# Mutating a minibinder against an NlpC/P60 domain-containing protein

The surface covered by this binder is largely helical, with hydrophobic side chains bordered by acidic ones. It belongs to an NlpC/P60 domain-containing protein from Treponema denticola.

Target sequence: MNIQDLFKSIGDGGCLYLCYYYCACGFDFSYDKIIGAYEALLDYGNIKTNGYVLNGEAVIKQLGSNKKIIKGIPKEGEYIACYVYKDYTHFVVKNAATDKIIFNSMANSVCVIKGTEDKTRARYLE

Starting binder, 64 residues: MLSEEEKERLKAELRELIIQRGVSTPRQAIKLVRSFLAERGVDSVIDFFDFAKFAFGVVDELNQ

Backbone model:
Amino acid sequence: MNIQDLFKSIGDGGCLYLCYYYCACGFDFSYDKIIGAYEALLDYGNIKTNGYVLNGEAVIKQLGSNKKIIKGIPKEGEYIACYVYKDYTHFVVKNAATDKIIFNSMANSVCVIKGTEDKTRARYLE
Amino acid sequence: MLSEEEKERLKAELRELIIQRGVSTPRQAIKLVRSFLAERGVDSVIDFFDFAKFAFGVVDELNQ
């Protein structure tokens, strides 16, 4: 599955949803899980029609994970990084030990290319 | 999985179904999209979201 095309089909607010999905479920974008979760989240007002996440804890719960969202960057493992450029933001998943981006729904994101990571908005699942 | 020609045909059909059934909210729209695509054997995640976004747009248009 092409993640760039998936992001485009969800909408311009969908990067954080996909990051949460990746962290909770891995790189297995199951039809019933990603769509079922999105449908329920929309129904309860926890995600917008363009994919923008209103409640991250609701996303994790809807994906069937018992993990909690922890603010910060762990010593090792995956975390969700926020990149900022002017008024734009974009979320990616990084490896904390290597500082490398391991999941990015928008490869040409101006936030990643020209912006900087806002570490105060980093989060991970534990 | 769906070609662009198939998407155009199915989206036209979906628009008419939205109008016919009086679908007026995103909640109603996404449920209709799921059943609409399932009945036609479409199991693509990307196609689902593409059709959902289309349906949300139709609902917004009709509510104006």
């Amino acid at each position: 599955m092409n993640i760039q095309d998936l992001f485009k089909s969800i909408g311009d607010g969908g990067c954080l949803y996909l990051c949460y999905y990746y962290c909770a479920c891995g790189f297995d974008f199951s039809y019933d899980k990603i769509i079922g979760a999105y449908e329920a989240l929309l129904d309860y007002g926890n995600i917008k029609t363009n994919g923008y996440v209103l409640n991250g804890e609701a996303v994790i719960k809807q994906l069937g994970s018992n993990k909690k969202i922890i603010k910060g960057i762990p010593k090792e493992g995956e975390y969700i990084a926020c990149y900022v450029y002017k008024d734009y933001t974009h979320f990616v998943v990084k490896n904390a030990a290597t500082d490398k981006i391991i999941f990015n729904s928008m490869a040409n994101s101006v936030c990643v290319i020209k912006g900087t990571e806002d570490k105060t908005r980093a989060r991970y699942l534990e | 999985m769906l070609s662009e020609e198939e998407k155009e045909r199915l989206k036209a059909e979906l628009r008419e179904l939205i109008i016919q059934r009086g679908v007026s909210t995103p909640r109603q729209a996404i449920k209709l999209v799921r059943s609409f695509l399932a009945e036609r054997g479409v199991d693509s995640v990307i196609d689902f979201f593409d059709f959902a976004k289309f349906a949300f747009g139709v609902v917004d248009e009709l509510n104006q």

Nothing here is measured in a laboratory: the structures are computed, and every outcome is a prediction drawn from them.

Initially, the binder's third helix lies against target Met1, Leu6, Ile10, Tyr31, Ile34, Ile35 and Tyr38. Its second helix forms salt bridges with target Asp32, Glu39 and Asp43. Each variant is built on the best design so far, and residues belong to the binder unless assigned to the target.

## Isoleucine in place of Arg27, proline in place of Val45

This double mutant should bind the target more avidly than the starting design, and both mutations are carried forward. In the second helix, Ile27 still touches target Asp43 but gives up arginine's salt bridge. Pro45 keeps valine's contacts with target Met1, Tyr31 and Ile34, though not Ile35. Elsewhere, Ile30 and Phe56 lose target Leu42, and Arg34 loses its bridge to target Asp32. These losses do not explain the gain. Proline may steady the start of the third helix, but neither mutation is tested alone.

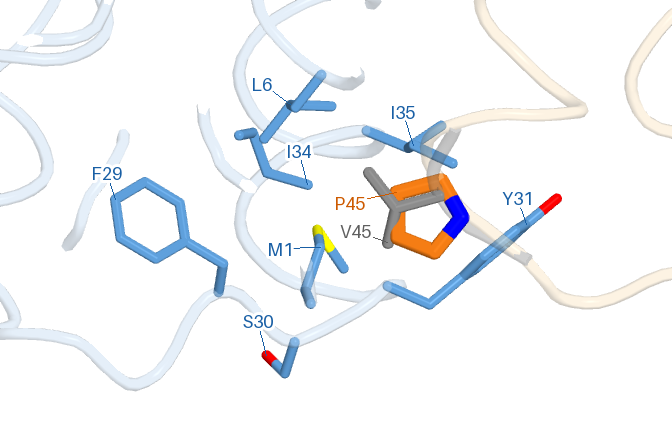
Proline (orange) in place of Val45 (gray), near target Met1, Tyr31, Ile34 and Ile35 (blue). The close-ups each come from a single predicted structure, whose polar contacts are dashed; the text follows the consensus of the predictions, so the two can differ.

## Alanine in place of Pro45, glutamate in place of Asp50

If these mutations go ahead, the best design so far is predicted to remain much the better binder. Alanine rests only on target Ile35, whereas proline reaches Met1, Tyr31 and Ile34. Glu50, like aspartate, merely grazes target Ser9. The likelier cause is therefore that alanine is too small to cover the patch that valine and proline both reach.

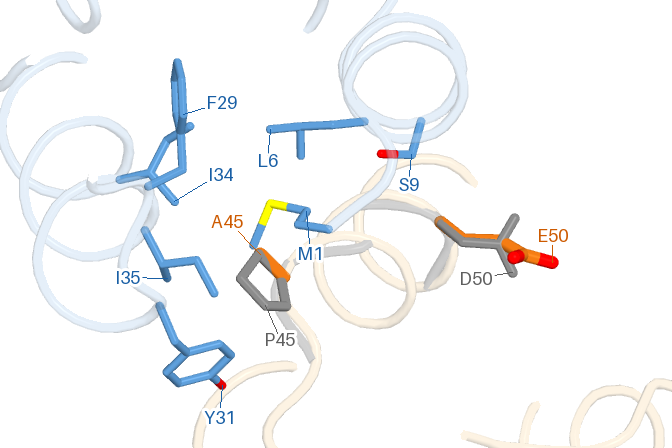
Alanine in place of Pro45 and glutamate in place of Asp50, with target Met1, Ser9, Tyr31, Ile34 and Ile35.

## Serine in place of Ile46, tyrosine in place of Lys53

This variant is modelled as a far worse binder than the best design so far, and cannot be placed reliably on the target. Ile46 lies against target Met1, Asp5 and Leu6, while Lys53 touches Ser9 and hydrogen-bonds to the backbone of Lys8. Small, polar serine probably removes hydrophobic cover, and tyrosine may be unable to reproduce lysine's bond.

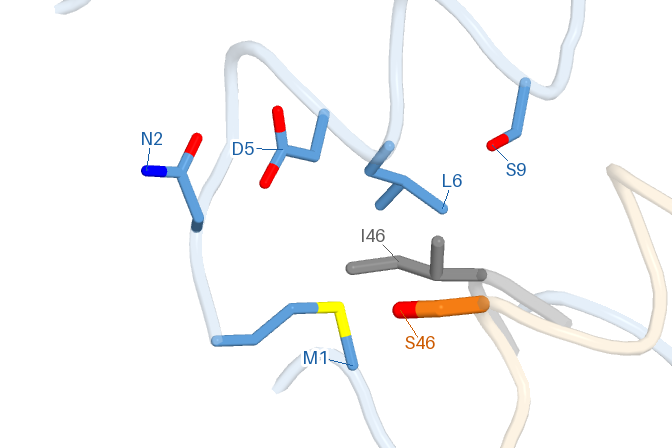
Serine in place of Ile46, overlaid on the earlier pose, near target Met1, Asp5 and Leu6.

## Leucine in place of Phe49, tyrosine in place of Lys53

Once these mutations are made, the binder is expected to grip far more loosely, with no dependable pose. Phe49, in the third helix, sits among target Leu6, Ser9, Ile10, Ile35 and Tyr38. Leucine is hydrophobic but may underfill that space. Tyr53 also appears in the previous variant, so either mutation could be responsible.

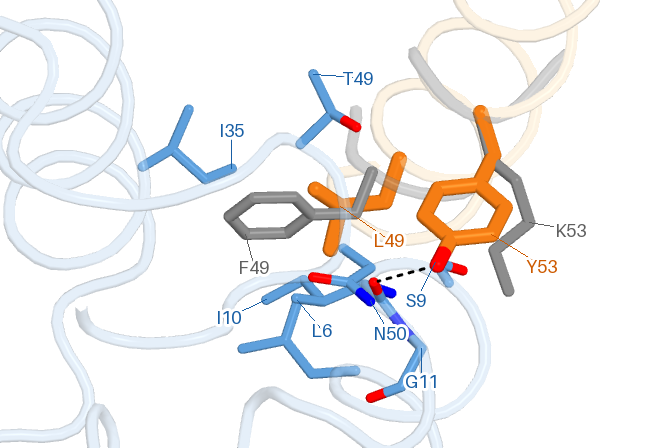
Leucine in place of Phe49 and tyrosine in place of Lys53, with target Leu6, Ser9, Ile10 and Ile35.

## Leucine in place of Phe48, tyrosine in place of Phe49

This mutant should bind far less avidly than the best design so far, and its position is uncertain. Leucine shrinks the side chain resting on target Ile35. Tyrosine keeps the ring at position 49 but adds a hydroxyl, which may be costly to bury in mostly nonpolar surroundings.

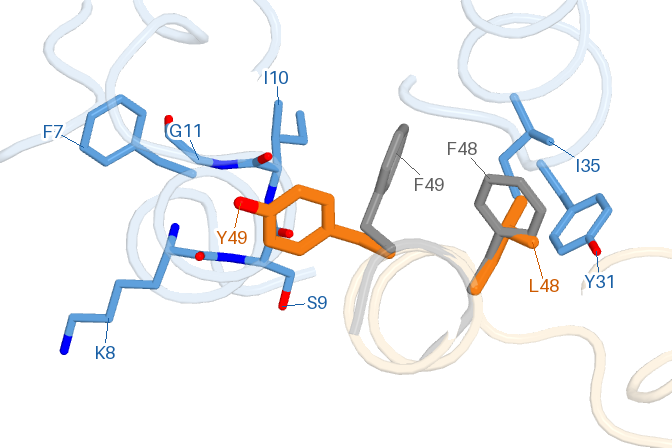
Leucine in place of Phe48 and tyrosine in place of Phe49, overlaid on the earlier pose, near target Ser9, Ile10 and Ile35.

## Threonine in place of Val42, tyrosine in place of Phe49

With this pair, the best design so far is predicted to keep a wide lead, and no trustworthy complex emerges. Val42 is a loop residue that only brushes target Tyr31, and threonine has a similar shape. Suspicion thus falls mainly on Tyr49.

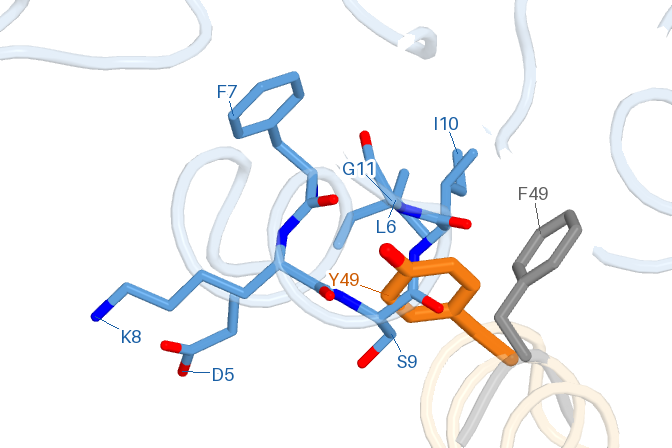
Tyrosine in place of Phe49, overlaid on the earlier pose, near target Leu6, Ser9 and Ile10.

## Serine in place of Asp50, histidine in place of Phe56

The computed result is a far worse binder, whose placement is unresolved. Asp50 hardly reaches target Ser9, while Phe56 leans on target Thr49. A smaller, more polar ring may weaken that contact, although serine could also destabilize the third helix.

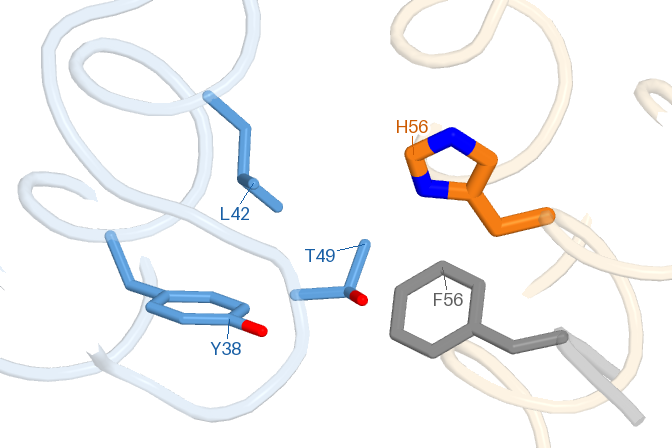
Histidine in place of Phe56, near target Tyr38, Leu42 and Thr49.

## Valine in place of Ile30, aspartate in place of Ser44

Once these mutations are made, the binder is predicted to grip more tightly, and this becomes the best design so far. Val30 keeps isoleucine's contact with target Glu39 but loses Tyr38, which Phe48 now reaches. In the loop, Asp44 skims target Met1 where serine skimmed Tyr31. The shorter valine may leave room for two aromatic rings to meet, and aspartate may cap the third helix. Their contributions cannot be separated.

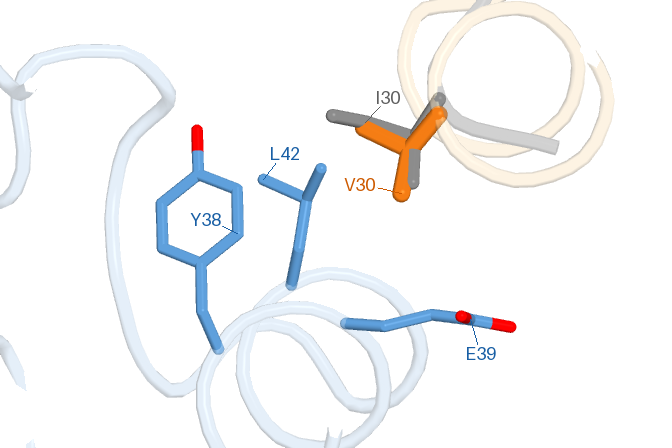
Valine in place of Ile30, near target Tyr38, Glu39 and Leu42.

## Tyrosine in place of Val30, leucine in place of Phe49

This mutant should bind far less avidly than the new best design, and it finds no convincing position. Tyrosine may crowd the space beside target Glu39 that valine and isoleucine both fit, while leucine again removes the ring from between target Leu6 and Tyr38.

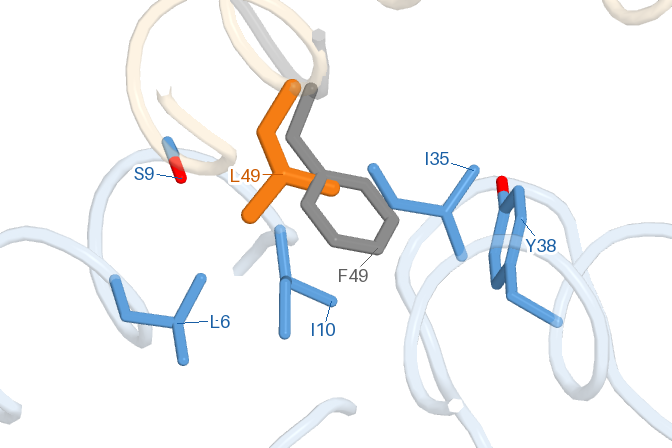
Leucine in place of Phe49, overlaid on the earlier pose, among target Leu6, Ile10, Ile35 and Tyr38.

## Glutamine in place of Arg34, tyrosine in place of Phe49

If both go ahead, the best design so far is expected to be much the stronger binder. The variant has no reliable pose. Arg34, in the second helix, lies on target Ile35 and pairs with Glu39. Neutral glutamine cannot form that salt bridge, and Tyr49 may add its own penalty.

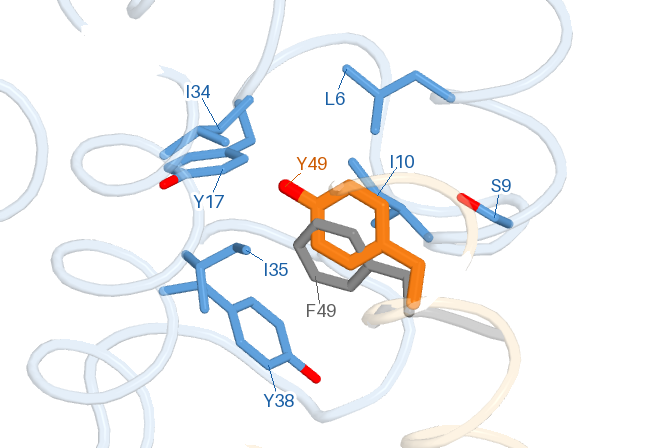
Tyrosine in place of Phe49, overlaid on the earlier pose, among target Leu6, Ile10, Ile34, Ile35 and Tyr38.

## Valine in place of Pro45, leucine in place of Phe49

This variant is predicted to be a far worse binder, with its location left in doubt. Proline by now touches target Met1, Tyr31, Ile34 and Ile35, just as valine does in the starting design. That suggests Leu49 is the greater problem.

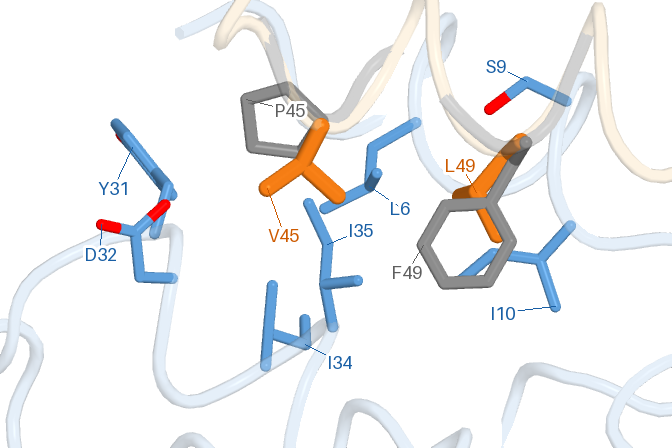
Valine in place of Pro45 and leucine in place of Phe49, overlaid on the earlier pose, near target Leu6, Tyr31, Ile34 and Ile35.

## Arginine in place of Lys31, isoleucine in place of Asp47

With these mutations, the binder is expected to grip more tightly than the best design so far, and both are kept. Lys31 forms a salt bridge with target Glu39, whereas arginine's broader charged group engages both Glu39 and Asp43. The binder's own Asp43 also gains contact with target Tyr31. Position 47 makes no lasting target contact before or after. The extra bridge is a plausible cause, though Ile47 could act indirectly.

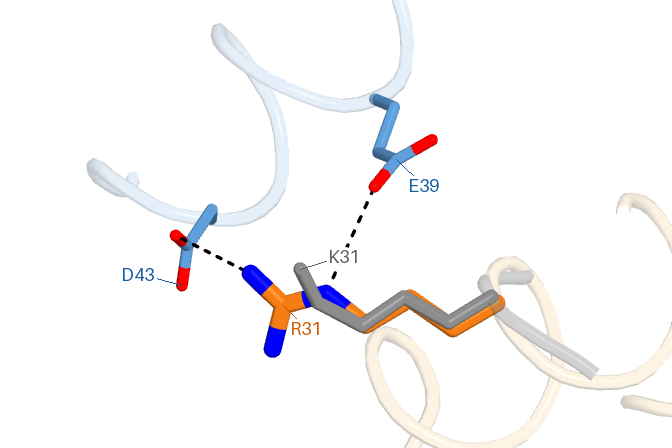
Arginine in place of Lys31, beside target Glu39 and Asp43.

## Histidine in place of Arg34, serine in place of Asp44

This mutant should bind far less avidly than the updated design, and it cannot be positioned with confidence. Histidine is shorter than arginine and mostly neutral, so it probably forfeits the bridge to target Glu39. Asp44 only grazes target Tyr31, and earlier designs accommodate serine there, which points toward position 34.

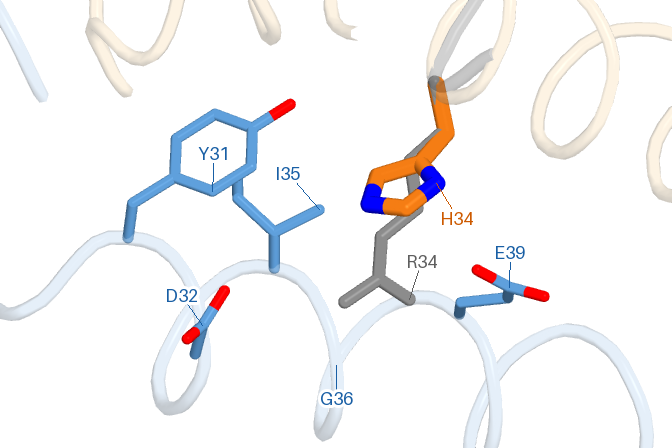
Histidine in place of Arg34, overlaid on the earlier pose, near target Asp32, Ile35 and Glu39.

## Asparagine in place of Arg34, isoleucine in place of Phe49

If this pair goes ahead, the best design so far is predicted to stay far in front, and the modelled complex is unreliable. Asparagine lacks the charge to pair with target Glu39, and branched isoleucine probably cannot fill the space of a flat ring.

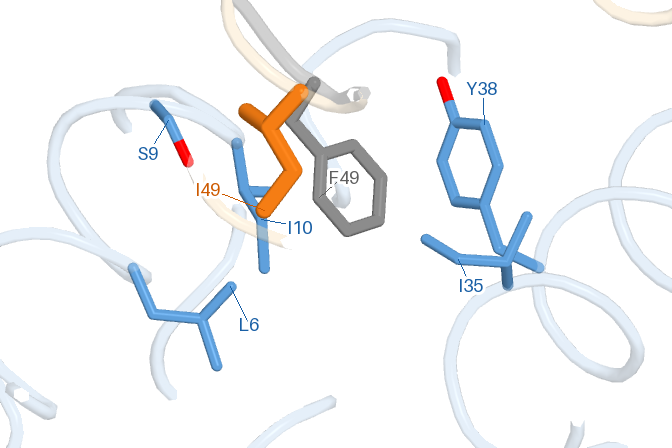
Isoleucine in place of Phe49, overlaid on the earlier pose, among target Leu6, Ile10, Ile35 and Tyr38.

## Leucine in place of Phe49, methionine in place of Phe56

The prediction is for a far worse binder with no settled pose. The third helix loses two rings, one beside target Ile10 and Tyr38 and one on Thr49. Since Leu49 accompanies a large drop wherever it appears, little can be inferred about methionine.

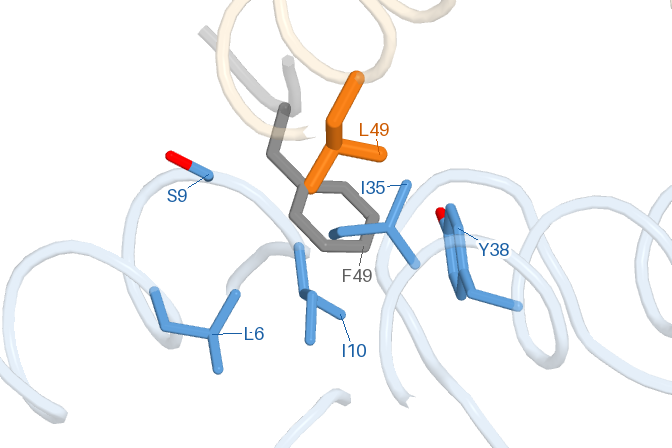
Leucine in place of Phe49, among target Leu6, Ser9, Ile10, Ile35 and Tyr38.

## Asparagine in place of Asp43, methionine in place of Phe49

Once these are made, the binder is expected to grip far more loosely, and its placement is doubtful. Asparagine preserves the size of the loop residue resting on target Tyr31, but removes its charge. Methionine is hydrophobic yet flexible, and may fill the Phe49 site less snugly.

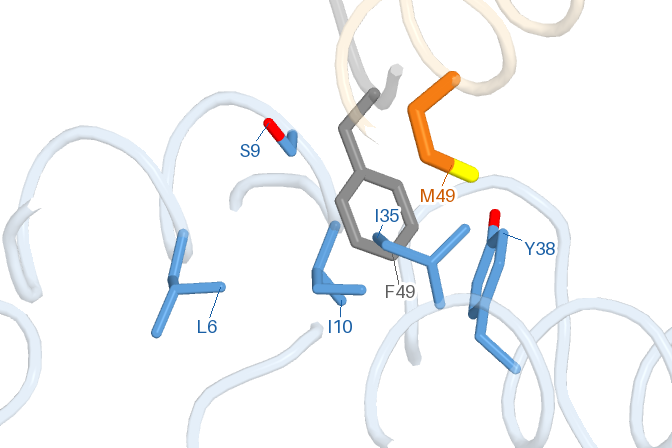
Methionine in place of Phe49, among target Leu6, Ser9, Ile10, Ile35 and Tyr38.

## Isoleucine in place of Val30, leucine in place of Phe49

This mutant should bind far less avidly than the best design so far, again without a credible pose. Val30 now touches target Glu39 and Leu42, and earlier designs accommodate isoleucine there. The loss of the Phe49 ring is the likelier explanation.

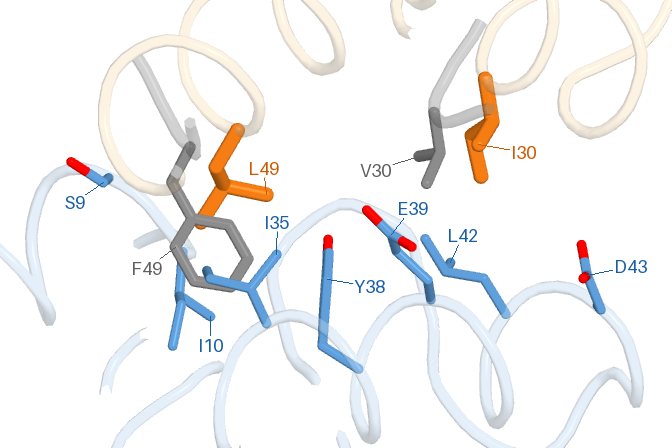
Isoleucine in place of Val30 and leucine in place of Phe49, near target Ile10, Tyr38, Glu39 and Leu42.

## What the predictions favor

The best design overall carries Ile27, Val30, Arg31, Asp44, Pro45 and Ile47. Its interface is modelled with confidence, and it is predicted to bind far better than the starting design.

Final sequence: MLSEEEKERLKAELRELIIQRGVSTPIQAVRLVRSFLAERGVDDPIIFFDFAKFAFGVVDELNQ

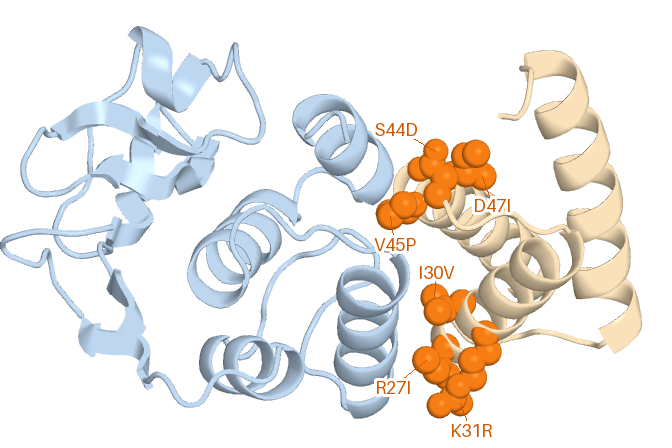
The final complex, with the target pale blue, the binder pale orange and the mutated side chains as orange spheres.

The predictions favor a hydrophobic third helix centered on Phe49, which meets target Leu6, Ser9, Ile10, Ile35 and Tyr38. Around it, Pro45 covers target Met1, Tyr31 and Ile34, Ile46 covers Met1 and Leu6, and Phe48 rests on Tyr31, Ile35 and Tyr38. Further along, Lys53 hydrogen-bonds to the target backbone at Lys8 and Ser9, and Phe56 joins Pro26 on target Thr49.

On the second helix, they favor compact, nonpolar Val30 and long, positive side chains at 31 and 34, facing target Glu39 and Asp43. Position 27 can do without a charge.

Because mutations come in pairs, what to avoid is inferred. The strongest case is against replacing Phe49, since every variant with leucine, isoleucine, methionine or tyrosine there is predicted to bind far worse. The predictions also discourage neutral residues at 34 and small ones at 45 or 46, and, more tentatively, tyrosine at 30 or 53 and the loss of phenylalanine at 48 or 56.